A lone tryptophan sits in a loop at this site on hypoxanthine phosphoribosyltransferase from Thermotogota, among strand residues, helical tyrosines and charged side chains. Here a 79-residue minibinder is mutated against that surface. Every structure and outcome below comes from computation, and none is measured in an experiment.

Target sequence: MIEVMISKEQLNERIKQLGKEITDYYKDKTDTLHAVCVLKGSIHFFSELVQNIDLNVEYSFIQVSSYSGVSSTGRIRVKSWIDEPIEGRHVIVVEDILDTGLTLSYILDYLRRYRPADLKVVTLLKKLGRNPQVKPEFVGFEIEDKFVIGYGLDYNEKYRNLPYIGWVKGEIK

Starting binder: MSEKDKKMLKDLKELLKDYPEEWEELKKVAEKFVKERGKDLERASGRQRLQNALFKKAKELGLDEIPEVQDIIFDAYFQ

In silico complex, binder last:
Amino acid sequence: MIEVMISKEQLNERIKQLGKEITDYYKDKTDTLHAVCVLKGSIHFFSELVQNIDLNVEYSFIQVSSYSGVSSTGRIRVKSWIDEPIEGRHVIVVEDILDTGLTLSYILDYLRRYRPADLKVVTLLKKLGRNPQVKPEFVGFEIEDKFVIGYGLDYNEKYRNLPYIGWVKGEIK
Amino acid sequence: MSEKDKKMLKDLKELLKDYPEEWEELKKVAEKFVKERGKDLERASGRQRLQNALFKKAKELGLDEIPEVQDIIFDAYFQ
Repeated sequence: MIEVMISKEQLNERIKQLGKEITDYYKDKTDTLHAVCVLKGSIHFFSELVQNIDLNVEYSFIQVSSYSGVSSTGRIRVKSWIDEPIEGRHVIVVEDILDTGLTLSYILDYLRRYRPADLKVVTLLKKLGRNPQVKPEFVGFEIEDKFVIGYGLDYNEKYRNLPYIGWVKGEIK
Repeated sequence: MSEKDKKMLKDLKELLKDYPEEWEELKKVAEKFVKERGKDLERASGRQRLQNALFKKAKELGLDEIPEVQDIIFDAYFQ
């Protein structure tokens, strides 16, 4: 049974507010913001968020995975990477959920080598009681430590297309 | 071309000794970039563009299945 944690209406309202917060933060610093979408989980959040940022926004999309059988190393496999230059740009990296931040820390390390003007993290969800290696500048919702799906978040590639954030009590199939 | 760029190409050549045709295609991408945009390599943005061009070609050639190709092109180490 999937229970609604954050409705579509709540998501839209908070993401509109986040877009304004980001706009207000950057408007006196730059007229152009470079936004990086971490696929696949951030697809819905990214799409809604950038439409609410009242600056010129350049888009980049990255997709990474782990190598089979070597998850303990944390090594990422780049499936798709940014092709727009970011030297001197103000950059935000848009993530769906921040748990340990390990994958995101690798992504940030790669991007820092391109010498952006700054590099900040925007996450839709942050689990309460966690101390991730990456500190987000902008957070949509702080949530209880539950297994969540929907609005881009999946379980075995299922449920990404739910228009809300849901949670599952027990195991799902 | 910087010493980092030369080392990257040297490492790719050694890694791809058993893939000479694929190495020649990557080499051609680097040579074209240096000829047409060599001054850009003095900046991080130019290095980013070279890395992207090489990685795009590597993917077309199926070399992205080799983890070390990615590591050498992006000049990165993972623990």

Mutations are always in the binder. Each mutant is compared with the parent sequence, meaning the best design so far.

Q: What does N52->R/F78->V do to the starting binder?

A: It is predicted to be harmful. In the parent sequence, N52 hydrogen-bonds to the backbone of target I82, and F78 rests against target Y106 and Y110. The mutant cannot be placed reliably, so its contacts cannot show which mutation is responsible.

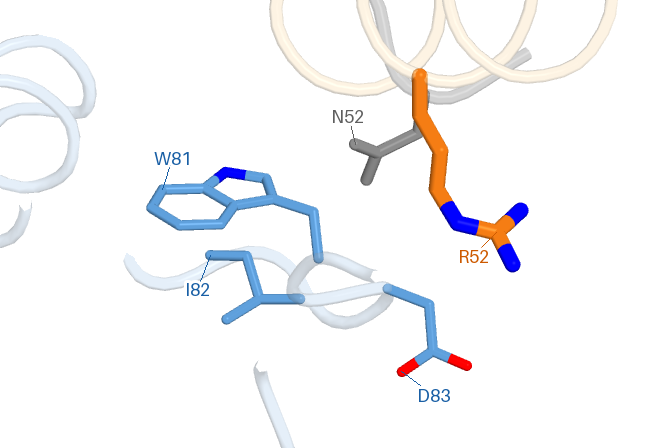
N52->R beside target W81, I82 and D83, with the old side chain gray, the new one orange and target residues blue. The close-ups each come from a single predicted structure, whose polar contacts are dashed; the description keeps to bonds found in a majority of the models.

Q: How does W23->F/Q51->D fare?

A: Predicted affinity rises, and both mutations are carried forward. Position 23 makes no lasting target contact with either side chain. In helix 3, D51 keeps the glutamine's hydrogen bond to target Y114 and also packs against it, while binder E68 gains a salt bridge to target R75. The shorter side chain may fit more snugly, though its effect is not isolated.

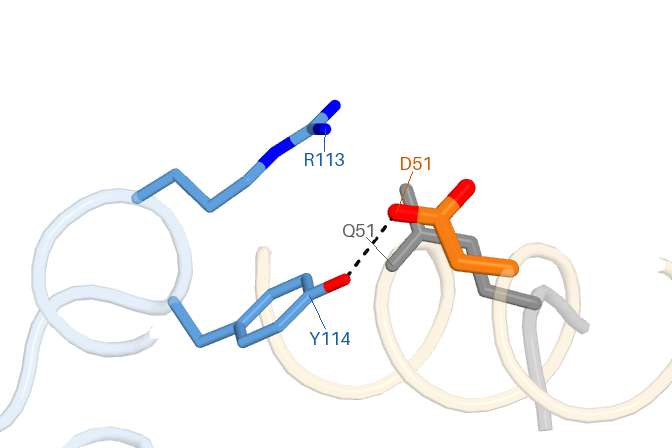
Q51->D beside target R113 and Y114.

Q: What follows from Y19->K/E42->D?

A: The pair is predicted to be harmless but brings no gain, so it is not kept. Neither position engages the target before or after. Binder E68 loses its salt bridge to target R75, suggesting that this bridge alone matters little.

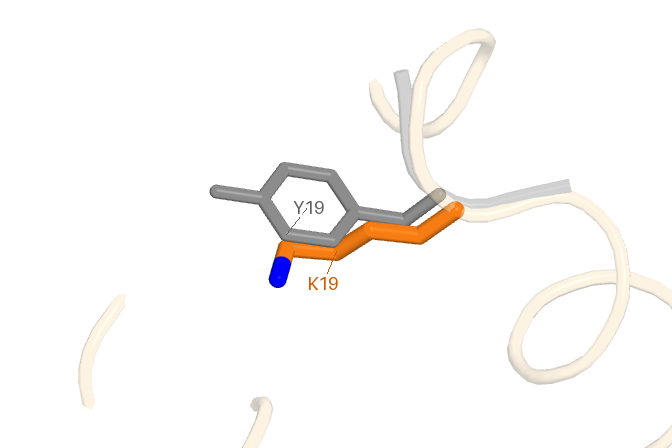
Y19->K, with no target residue near enough to draw.

Q: What is the effect of Q48->M/F78->Y?

A: Predicted affinity is about level, and the parent sequence stays. M48 trades glutamine's hydrogen bonds to the backbone of target E84 and I86 for packing along target I82, D83 and E84, perhaps an even exchange. Y78 only grazes target D109 and Y110, whereas F78 lies against target Y106.

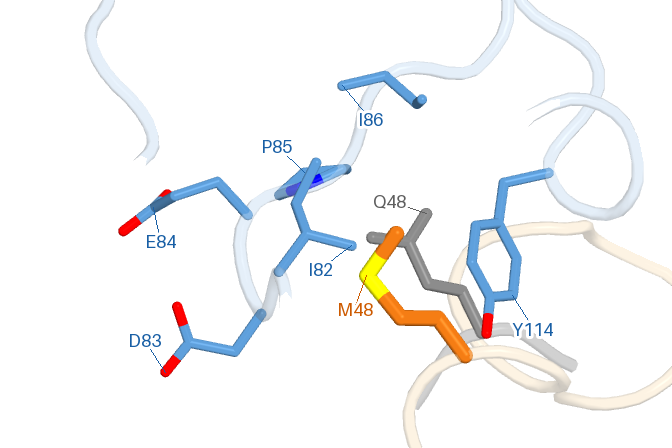
Q48->M beside target I82 through I86 and Y114.

Q: And Q48->E/F74->W?

A: This mutant is predicted to bind worse. E48 retains the backbone hydrogen bond to target I86 but not to E84. W74 reaches additional target residues, I76, V78 and Y114, yet binder F55 leaves target V78 and binder Q70 loses its bond to target Y110. The larger ring may displace its neighbors.

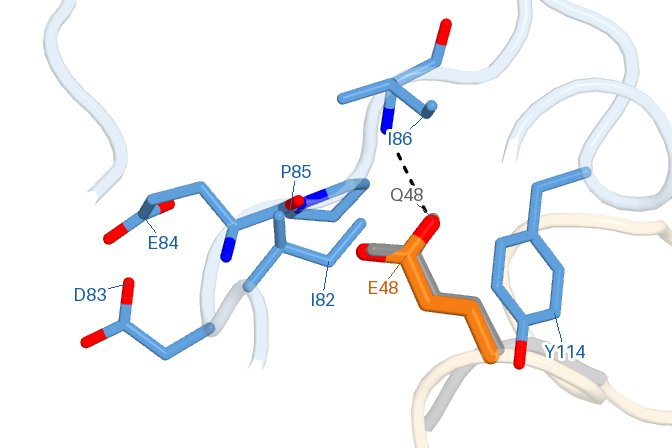
Q48->E beside target I82 through I86 and Y114.

Q: How does S45->H/K59->Q compare?

A: It is computed to be neutral and is set aside. H45 loses serine's side-chain hydrogen bond to target E87, but keeps the backbone one and meets target P85. Q59 bonds to the backbone of target K79 just as the lysine does, which may explain the tolerance.

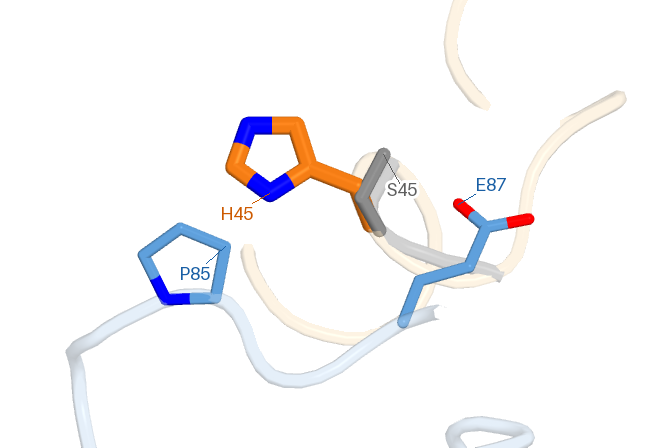
S45->H beside target P85 and E87.

Q: What happens with D64->P/F74->R?

A: Predicted affinity falls sharply, and no trustworthy pose emerges. In the parent sequence, D64 pairs with target R77 and F74 lies against target W81 and Y110. Proline removes a charge and constrains a loop, while arginine puts positive charge near target R113. Either could be responsible.

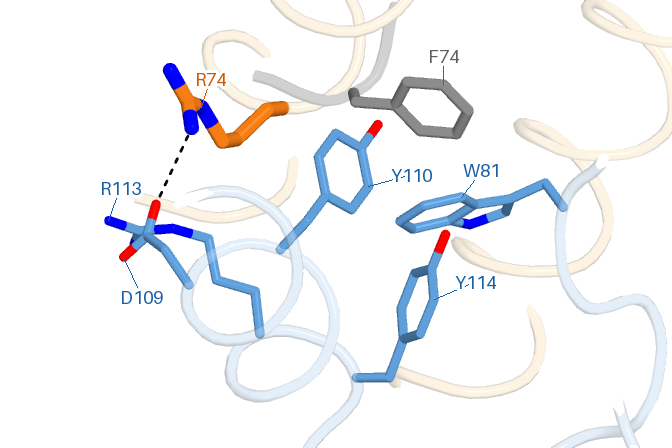
F74->R among target W81, Y110, R113 and Y114.

Q: What does A44->G/D71->G do?

A: Predicted affinity decreases. A44 nestles against target E87, Y114 and R115, which G44 merely brushes, and G71 gives up aspartate's salt bridge to target R75. Glycine may also loosen both helices involved.

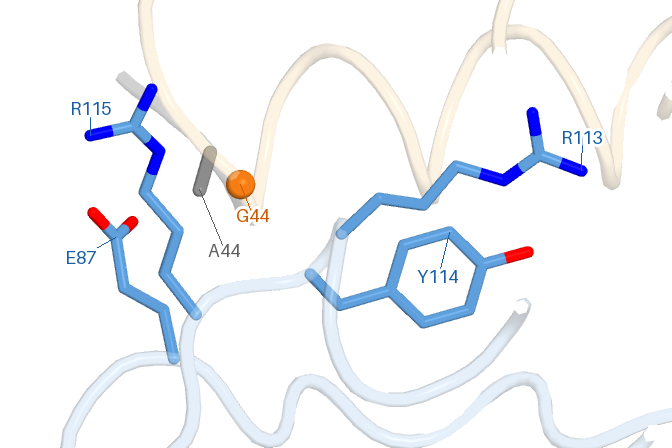
A44->G beside target E87, Y114 and R115.

Q: How does E65->I/I66->F turn out?

A: It is predicted to bind far better and becomes the parent sequence. I65 gives up a salt bridge to target R77, but F66 in helix 4 packs against target V78 and W81, where isoleucine has no stable contact. The binder shifts, bringing its F55 onto target S80 and W81 and taking its Q70 off the target strand's backbone. An aromatic cluster around the tryptophan plausibly explains the gain, although the mutations are not tested separately.

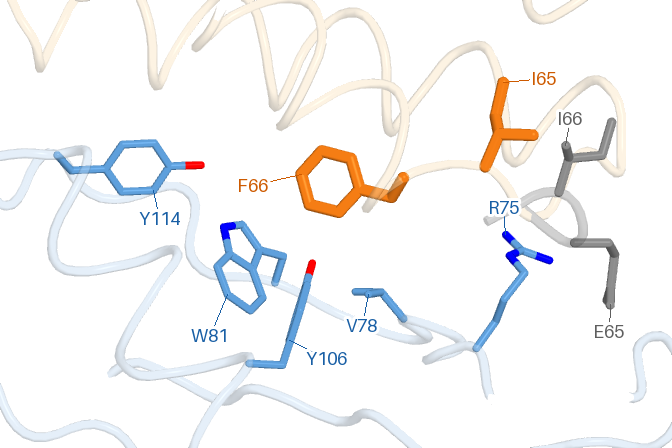
E65->I/I66->F near target V78, W81 and Y106, with the old binder laid onto the new pose.

Q: What comes of F55->M/E68->D?

A: The pair is computed to be strongly unfavorable. M55 loses the ring's contacts with target V78, S80 and W81, whereas D68 preserves the salt bridge to target R75. This suggests, without proving it, that a flexible methionine cannot replace the flat ring.

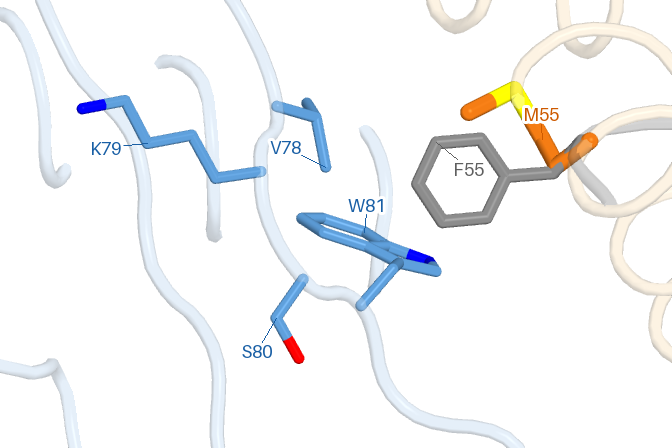
F55->M beside target V78, K79, S80 and W81.

Q: What about S45->A/P67->E?

A: Predicted affinity hardly moves, so neither mutation is kept. A45 still holds target E87 through its own backbone, again suggesting that the serine hydroxyl is dispensable. E67 exchanges proline's packing against target V78 and Y106 for a salt bridge to target R75 and nearby hydrogen bonds, which may compensate.

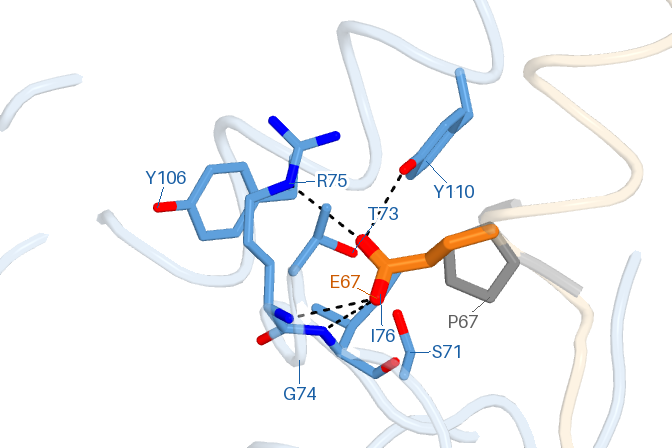
P67->E near target R75, I76, Y106 and Y110.

Q: How does A44->H/F66->Y fare?

A: It is predicted to be very harmful. Both new side chains keep their predecessors' packing partners, and Y66 adds a hydrogen bond to target Y114, but binder F55 loses target W81. Crowding at position 44 or a hydroxyl inside the aromatic cluster could be the cause.

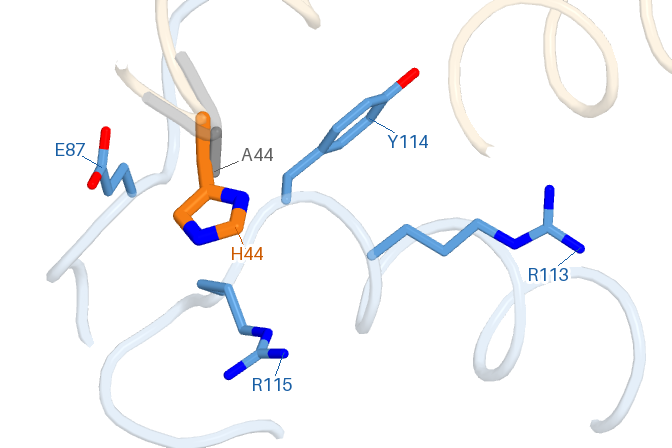
A44->H beside target E87, Y114 and R115.

Q: And A44->W/D71->E?

A: Predicted affinity decreases steeply. W44 keeps alanine's partners, and E71 keeps aspartate's links to target Y110 and R113, so the contacts explain little. Binder D51 does stop packing against target Y114, hinting that the bulky tryptophan nudges helix 3.

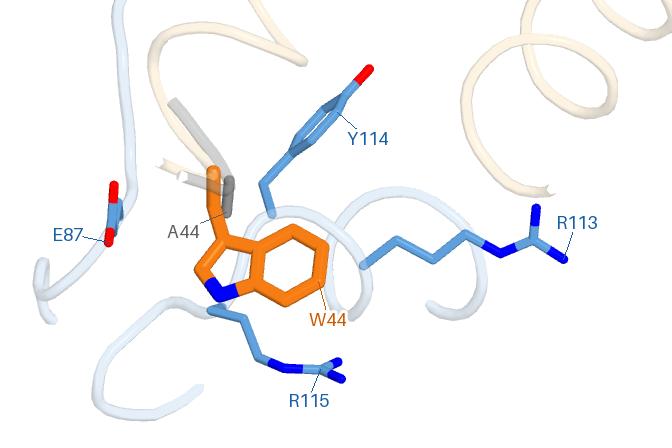
A44->W beside target E87, Y114 and R115.

Q: What is the result of Y19->K/F78->D?

A: The pair is predicted to be helpful and joins the parent sequence. F78 leans on target R113 and R115, while D78 forms a salt bridge with the latter. An acid seems well suited to these arginines. It is the likelier contributor, since K19 makes no lasting contact and also appears in an earlier neutral mutant.

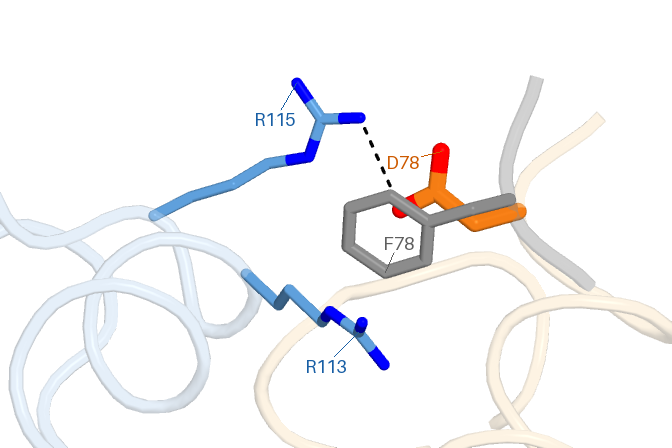
F78->D beside target R113 and R115.

Q: What does P67->V/E68->A change?

A: Predicted affinity falls. V67 touches target Y110 in place of proline's partners, target I76, V78 and Y106, and A68 cannot keep the salt bridge to target R75. Binder Q70 switches hydrogen-bond partners and binder D71 leaves target Y110, so helix 4 may sit less well.

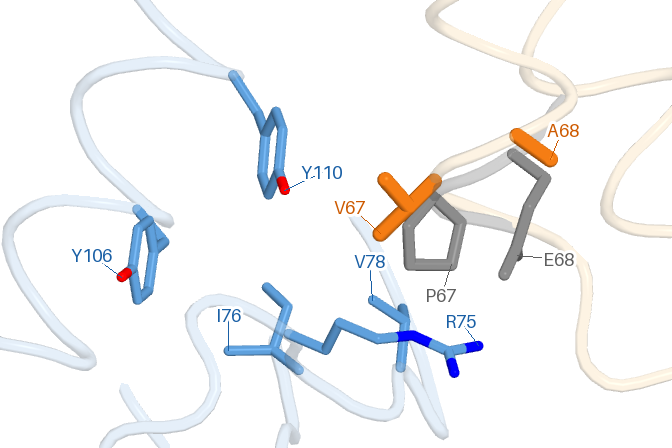
P67->V/E68->A near target R75, I76, V78, Y106 and Y110.

Q: How does R43->F/A44->G compare?

A: This mutant is predicted to bind much worse. F43 loses arginine's salt bridge to target E87 and scarcely reaches that residue. G44 gains a backbone hydrogen bond there but loses alanine's packing against target E87, Y114 and R115. Both losses may contribute.

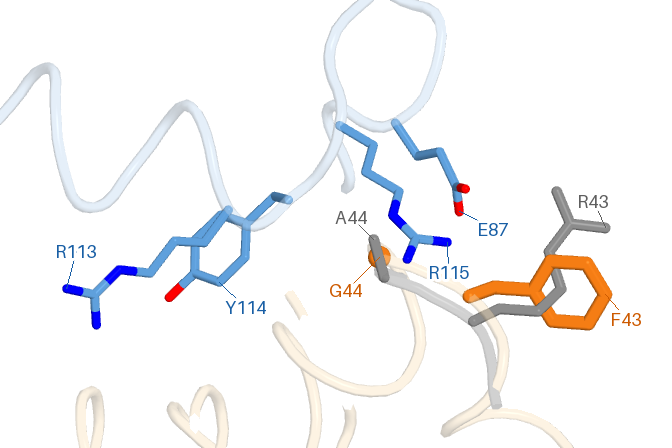
R43->F/A44->G beside target E87, Y114 and R115.

The best design carries Y19->K/W23->F/Q51->D/E65->I/I66->F/F78->D and is predicted to bind far better than the start, with a confidently modelled interface.

Final binder: MSEKDKKMLKDLKELLKDKPEEFEELKKVAEKFVKERGKDLERASGRQRLDNALFKKAKELGLDIFPEVQDIIFDAYDQ

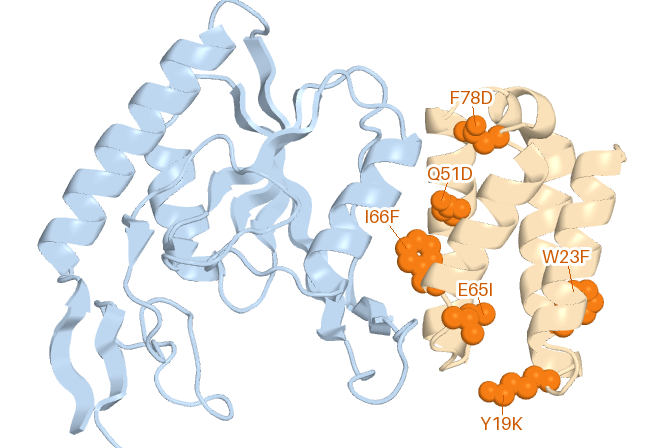
The final complex, with the target pale blue, the binder pale orange and side chains that differ from the start as orange spheres.

The predictions favor a binder that covers target V78 and W81 with phenylalanines at positions 55 and 66. Around them, they favor complementary polar groups: binder R43 against target E87, binder D51 against target Y114, and binder D71 and D78 against target R113 and R115, respectively. Binder Q48 and N52 hydrogen-bond to the target loop's backbone, while binder D64 and E68 meet target R77 and R75.

Binder positions 45 and 59 appear tolerant, and methionine at 48 or glutamate at 67 can be accommodated. Alanine looks best at 44, since every mutant with a smaller or larger residue there is predicted to bind worse. The predictions also discourage methionine at 55, tyrosine at 66, arginine or tryptophan at 74, and losing the charge at 43. Because all these mutations come in pairs, each preference at a single position remains an inference.